Improving a minibinder against a HIT domain-containing protein

Target, a HIT domain-containing protein: MVNKEIEHHIVAEDEKFLAFLSLYPNTRGTTVVIPKQHFNSYAFDLDDSVLCDLIKFTKQVAKKLDHYFEDVGRTAMVFEGFGVDHVHAKLFPMHGTAQAQENWQCIKSSVDHYFEQYEGYISSHDYKQADHIDLANLARHIRKN

Starting minibinder, 94 residues: SPSRERLQRLALRGNGAAAAILIQGADEPDKTPVIRRFDRFLSEFGREVAEEEREFLAAIAAGDDDGGLTVEEYLAQLDELRRVLAARRAALDQ

In silico complex, binder last:
Amino acid sequence: MVNKEIEHHIVAEDEKFLAFLSLYPNTRGTTVVIPKQHFNSYAFDLDDSVLCDLIKFTKQVAKKLDHYFEDVGRTAMVFEGFGVDHVHAKLFPMHGTAQAQENWQCIKSSVDHYFEQYEGYISSHDYKQADHIDLANLARHIRKN
Amino acid sequence: SPSRERLQRLALRGNGAAAAILIQGADEPDKTPVIRRFDRFLSEFGREVAEEEREFLAAIAAGDDDGGLTVEEYLAQLDELRRVLAARRAALDQ
């Protein structure tokens, strides 16, 4: 009988959490981390204790990925949750960052895209400079909310 | 109680496996592979749930009640687990 760990491509597990490789990775080693208990997909609706425990386990998994991939200095983490209604963190080993991690260097994206609406993914790239007056008004309104 | 803890671990393992299967297939345009994997999971895990039920009832009949849950509470929790997993399977047909 095939081991369930092999069938699910499990890389880490404890009593409450599970980490497994994505079948559709956009970079080598893309990993999903979940609580085994069902919670709806918005991570920031989790009770603080559950959220903190998930983050701690996710950190352990991220460090495991950094250690395994010699060219990875860091792993990125994302919460989105519009694919399946069960909370999960996605981990993306950033290949080619080992030297920049050892001796910090700036790495910049050339992506030039603005999200007026969510397009099924997020990106951390910078876009064009925003208007300072608009930012001041927006910041004031968010603080009052 | 040992029987409550065993039931909790069974439920965690079943729900975790179900979620992993669904997430792996979430953006797949052809749902046939994820449905096949989920149906295999339901068959194998369903046998485990049935075995857990039989072992619990046998222990009750032998006088090995650990006092954690009544028979009715224990069986209701197993049935709830079955119902939740069945609902997740049905959602794949949408």

The binder's first helix and the following loop cover a hydrophobic patch formed by target F20, V32 and V84. Around it lie target H8, the histidine pair H86 and H88, and loops carrying L23, Y24, K36 and Q37. All structures and binding effects here are computed predictions, not experimental findings.

1. The first variant combines I23Y, Q24R and A26Y. Binder I23 sits on the hydrophobic patch, Q24 hydrogen-bonds to the backbone of target L21 and L23, and A26 touches target G83. Applied to the starting design, these swaps yield a much looser predicted binder. No reliable pose emerges, perhaps because three larger side chains overfill the site.

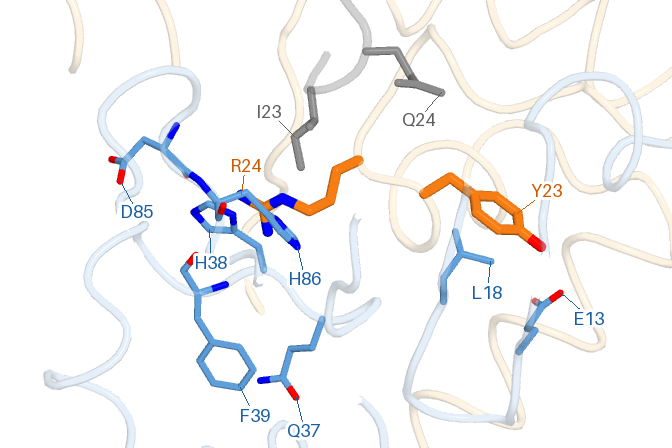
I23Y and Q24R overlaid on the earlier pose near target L18, H38 and H86, with old side chains gray, new ones orange and target residues blue. In every panel, a dashed line is a polar contact in that particular model; the text counts only contacts that most of the models share.

2. Next come L12D, A20Y and E44W. Binder L12 lies against target K36 and Q37, A20 meets target F20, and E44 has no stable partner. It would seem that the swaps leave predicted affinity far lower. The binder cannot be placed with confidence; lost packing at position 12 or crowding at 20 could be responsible.

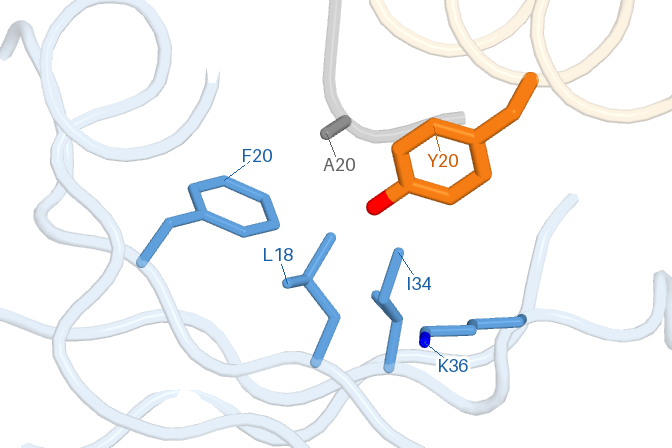
A20Y overlaid on the earlier pose beside target L18, F20, I34 and K36.

3. I21Q replaces a contact with target H8, while V84R and A91Q alter third-helix residues with no lasting target contact. Taken together, they appear to favor binding in the model, and all three enter the working design. None of the new side chains engages the target steadily. Binder R37 now touches target L23, but the contacts do not clearly explain the gain.

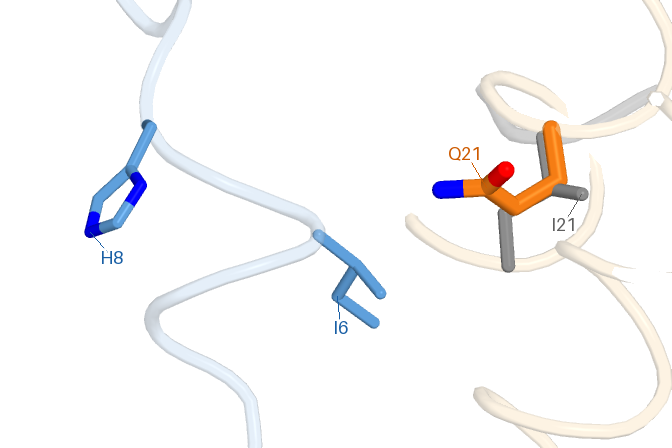
I21Q beside target I6 and H8.

4. E28K, R37E and R47L change three charges. Binder E28 rests on target Y24 and R37 on target L23, while R47 has no regular partner. The swaps yield a far looser predicted binder, with no dependable pose. The two charge reversals may disturb the binder's loop and second helix, though their effects cannot be separated.

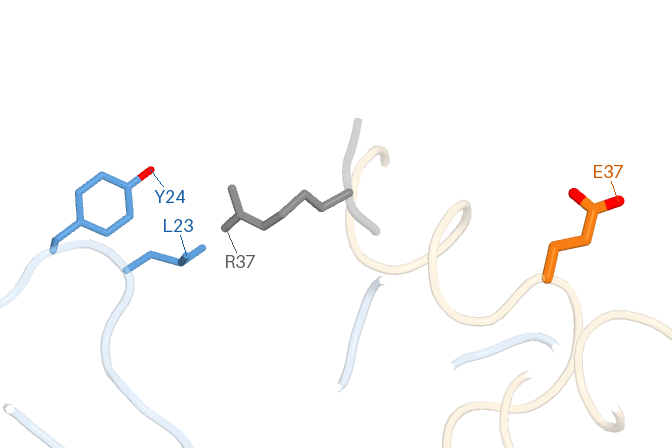
R37E overlaid on the earlier pose near target L23 and Y24.

5. This variant carries L12D, G16W and R37W. Binder L12 touches target K36 and Q37, G16 shares a backbone hydrogen bond with that same lysine, and R37 meets target L23. Modelled affinity ends up much lower, and the placement is uncertain. Glycine probably permits a close approach that tryptophan would obstruct.

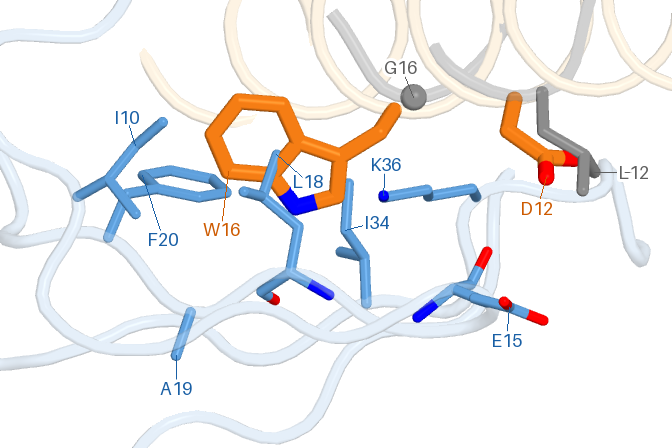
G16W and L12D overlaid on the earlier pose near target L18, F20, I34 and K36.

6. I23S, E28Y and E44V replace, respectively, the isoleucine on the hydrophobic patch, a contact with target Y24 and a glancing touch on target N3. Together they appear to strongly disfavor predicted binding. No pose is convincing, plausibly because small, polar serine leaves the patch uncovered.

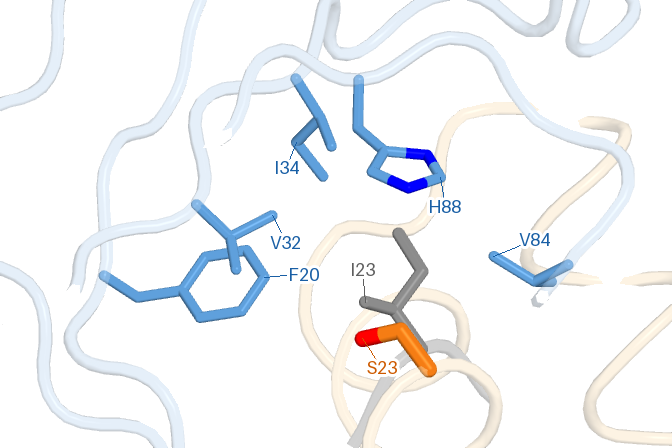
I23S among target F20, V32, I34, V84 and H88.

7. N15F, G16A and G25Y each add bulk. Binder N15 grazes target K36, G16 bonds to its backbone, and G25 brushes target Y24. The result is a much looser binder in the model. A16 keeps the backbone bond and Y25 reaches target L23, which binder R37 no longer touches. Replacing two glycines may strain the fit, although the contacts do not settle the cause.

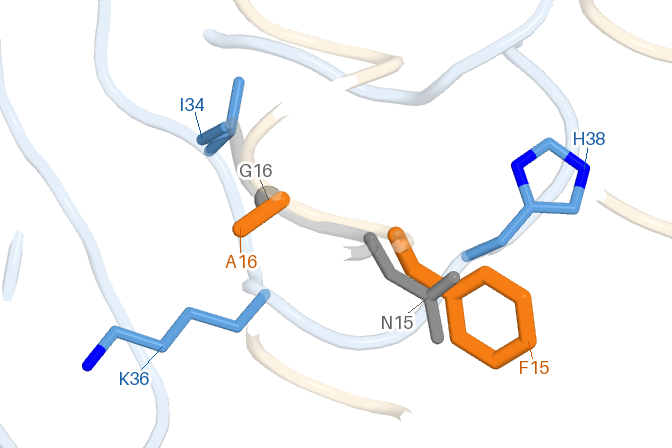
G16A and N15F near target I34, K36 and H38.

8. L22A, E52D and R88Y span all three helices. Binder L22 touches target V84, E52 has no stable contact, and R88 only skims target H38 and V84 through H86. The swaps seem to leave predicted affinity higher, and they join the working design. Y88 hydrogen-bonds to target H38 and H86 and packs against both and V84, which A22 still touches. Binder N15 gains a bond to the backbone of target K36, while binder Q21 and R84 reach target I6 and H38, respectively; I23 loses target F20 and V32. Tyrosine's ring and hydroxyl suit the histidines and may explain the gain, though that swap is not tested alone.

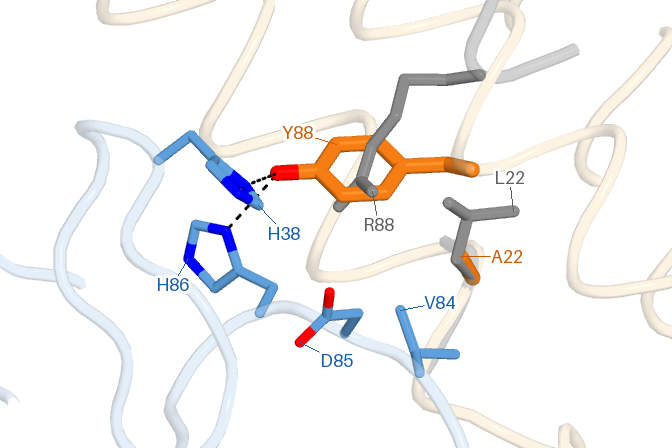
R88Y and L22A beside target H38, V84, D85 and H86.

9. Q21I restores a starting residue, alongside A26S and V34A. Binder Q21 touches target I6, A26 touches target G83, and V34 has no steady partner. As a set they appear binding-neutral in the model, so the working design stands. S26 keeps its contact, and new loop contacts with target Y24 may offset packing lost at target H38 and D85.

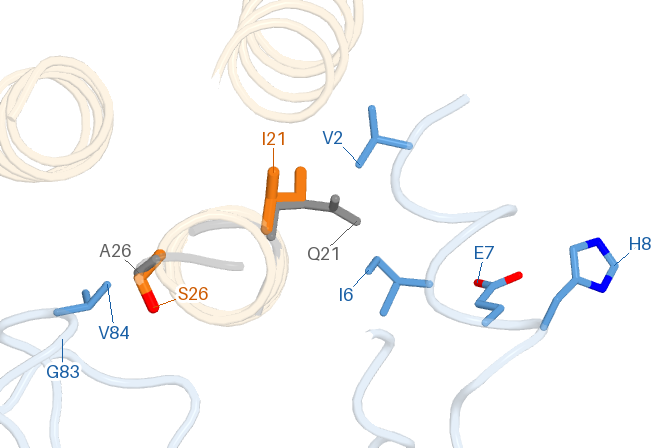
Q21I and A26S near target I6, H8, G83 and V84.

10. L12Y, G16Y and I23N alter the first helix, where L12 and G16 engage target K36 and I23 touches target V84 and H88. They yield a far looser predicted binder in a different pose. Y12 moves to target I34, Y16 occupies target F20 and V84, and N23 merely grazes target G83. A ring at position 16 probably cannot fit the earlier arrangement.

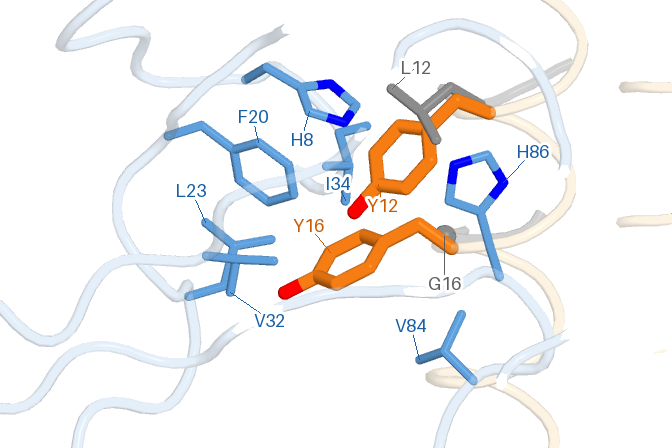
G16Y and L12Y near target F20, I34 and V84, with the earlier binder overlaid on the variant's pose.

11. N15D, Q21I and G25E follow. Binder N15 bonds to the backbone of target K36, Q21 meets target I6, and G25 lightly touches target Y24. It would seem that computed affinity falls sharply. E25 gains a hydrogen bond to Y24, but D15 loses the backbone bond. Aspartate lacks asparagine's side-chain hydrogen-bond donor, a likely contributor.

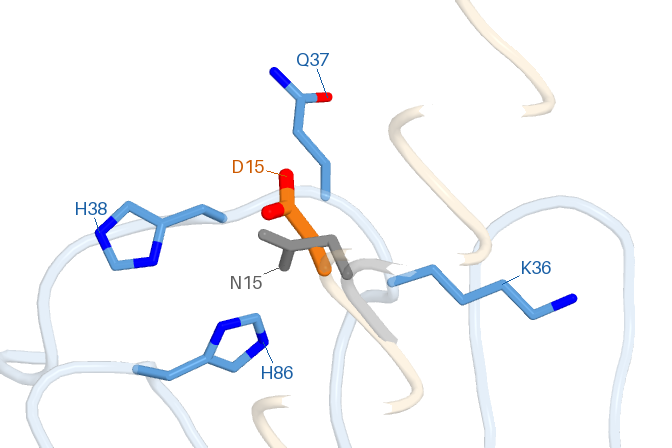
N15D beside target K36, Q37, H38 and H86.

12. The next swaps are A19R, I23E and Q24L. Binder A19 rests on target H86, I23 on target V84 and H88, and Q24 bonds to the backbone of target L23. Together they appear to weigh heavily against predicted binding. The pose changes, and none of the three holds a contact. Burying new charges while removing the glutamine's hydrogen bond is probably too costly.

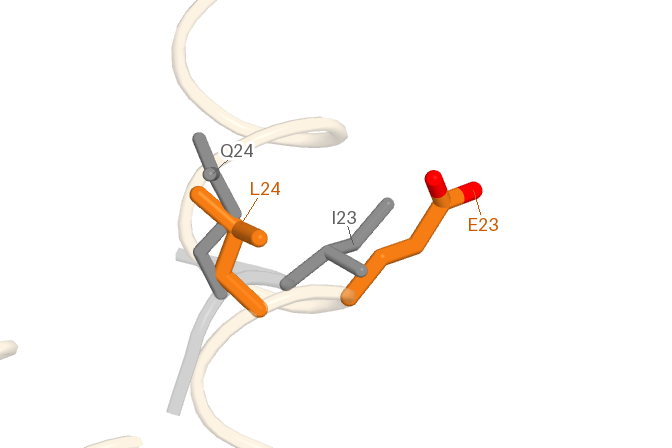
Q24L and I23E, with the earlier binder overlaid on the variant's pose and no target residue near enough to draw.

13. L12Y, D27T and Q91R come together. Binder L12 touches target K36 and Q37, D27 skims target G83 and K90, and Q91 by now bonds to the backbone of target D85. The variant is predicted to bind far more loosely. Y12 adds a hydrogen bond to Q37, but R91 loses the D85 bond and binder Y88 loses packing on target H38 and V84. This suggests a poorer seat for the third helix.

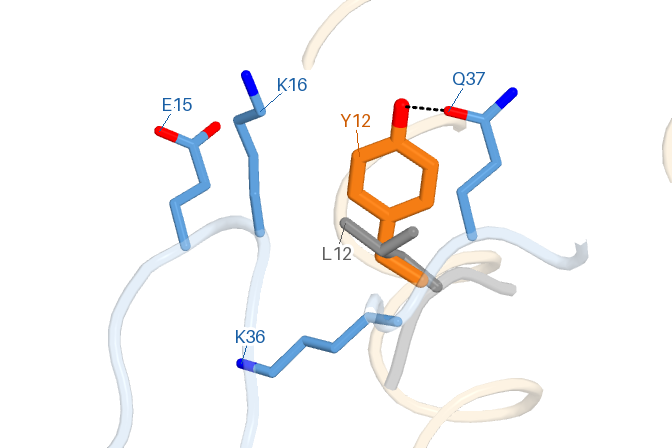
L12Y beside target E15, K16, K36 and Q37.

14. N15T, A19S and E28Q change residues that contact target K36, H86 and Y24, respectively. They seem to leave predicted affinity about where it was, and the working design is unchanged. T15 preserves the backbone bond, S19 adds a hydrogen bond to H86, and Q28 stays on Y24. Similar size and retained hydrogen bonding probably explain the tolerance.

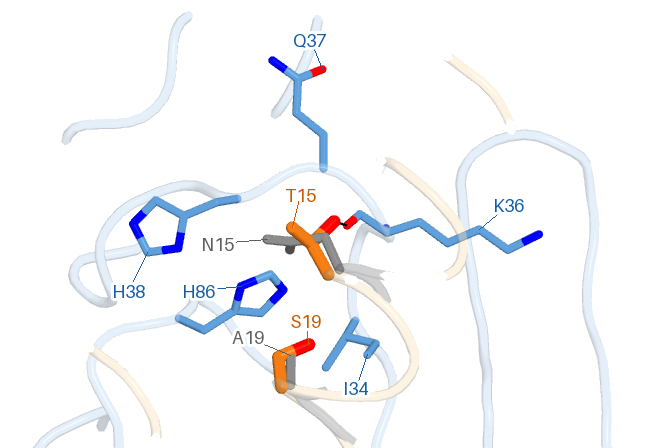
N15T and A19S near target K36, H38 and H86.

15. D27G, E28Q and E44A remove three negative charges. Binder D27 grazes target G83 and K90, E28 rests on target Y24, and E44 now bonds to target N3 and touches I6. Taken together, the swaps appear to favor modelled binding and are carried forward. Q28 keeps its contact, G27 and A44 hold none, and binder Q21 shifts from target I6 to H8. The contacts offer no clear explanation; reduced negative charge or a more relaxed loop might help.

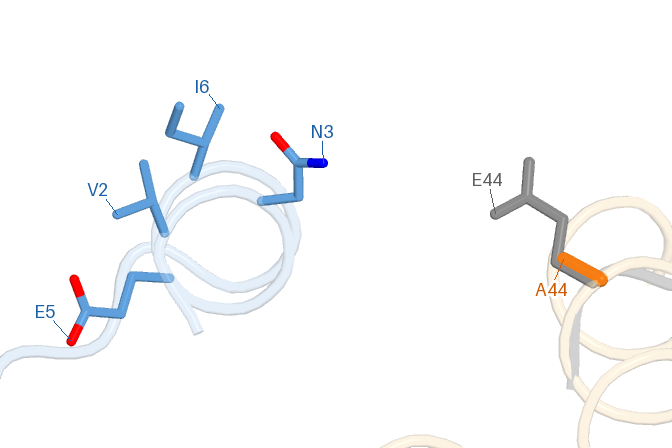
E44A near target V2, N3, E5 and I6.

16. A11Y, N15F and Q91A affect one residue without a steady contact and two that bond to the target backbone, at K36 and D85. They yield a much looser predicted binder. Y11 finds no partner, and both bonds disappear, as does the one from binder G16. New second-helix packing on target V2, E5 and I6 apparently cannot compensate.

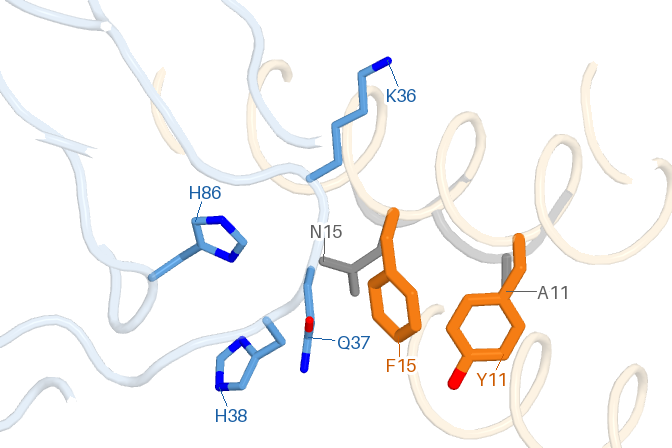
N15F and A11Y near target K36, Q37, H38 and H86.

The best design is variant 15, which carries I21Q, L22A, D27G, E28Q, E44A, E52D, V84R, R88Y and A91Q. It has a confidently modelled interface and is predicted to bind far better than the start.

Final sequence: SPSRERLQRLALRGNGAAAAQAIQGAGQPDKTPVIRRFDRFLSAFGREVAEDEREFLAAIAAGDDDGGLTVEEYLAQLDELRRRLAAYRAQLDQ

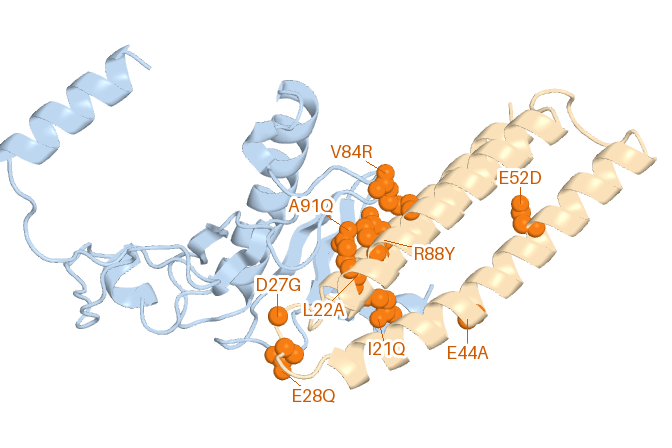
The final complex, with the target pale blue, the binder pale orange and side chains that differ from the start as orange spheres.

Against this target, the predictions favor a close-fitting first helix: hydrophobic L12 and I23, glycine at 16, and small residues at 19, 20 and 22. They also favor side chains that hydrogen-bond to the target backbone, namely asparagine or threonine at binder position 15 for target K36, Q24 for target L21 and L23, and Q91 for target D85. On the third helix, binder Y88 engages target H38 and H86, with binder R84 adding a bond to H38.

Because swaps come in groups, individual assignments remain inferences. With that caution, the predictions argue against enlarging binder position 16, replacing L12 with aspartate or tyrosine, putting polar or charged residues at 23, or trading the backbone hydrogen bonds for extra contacts at the rim.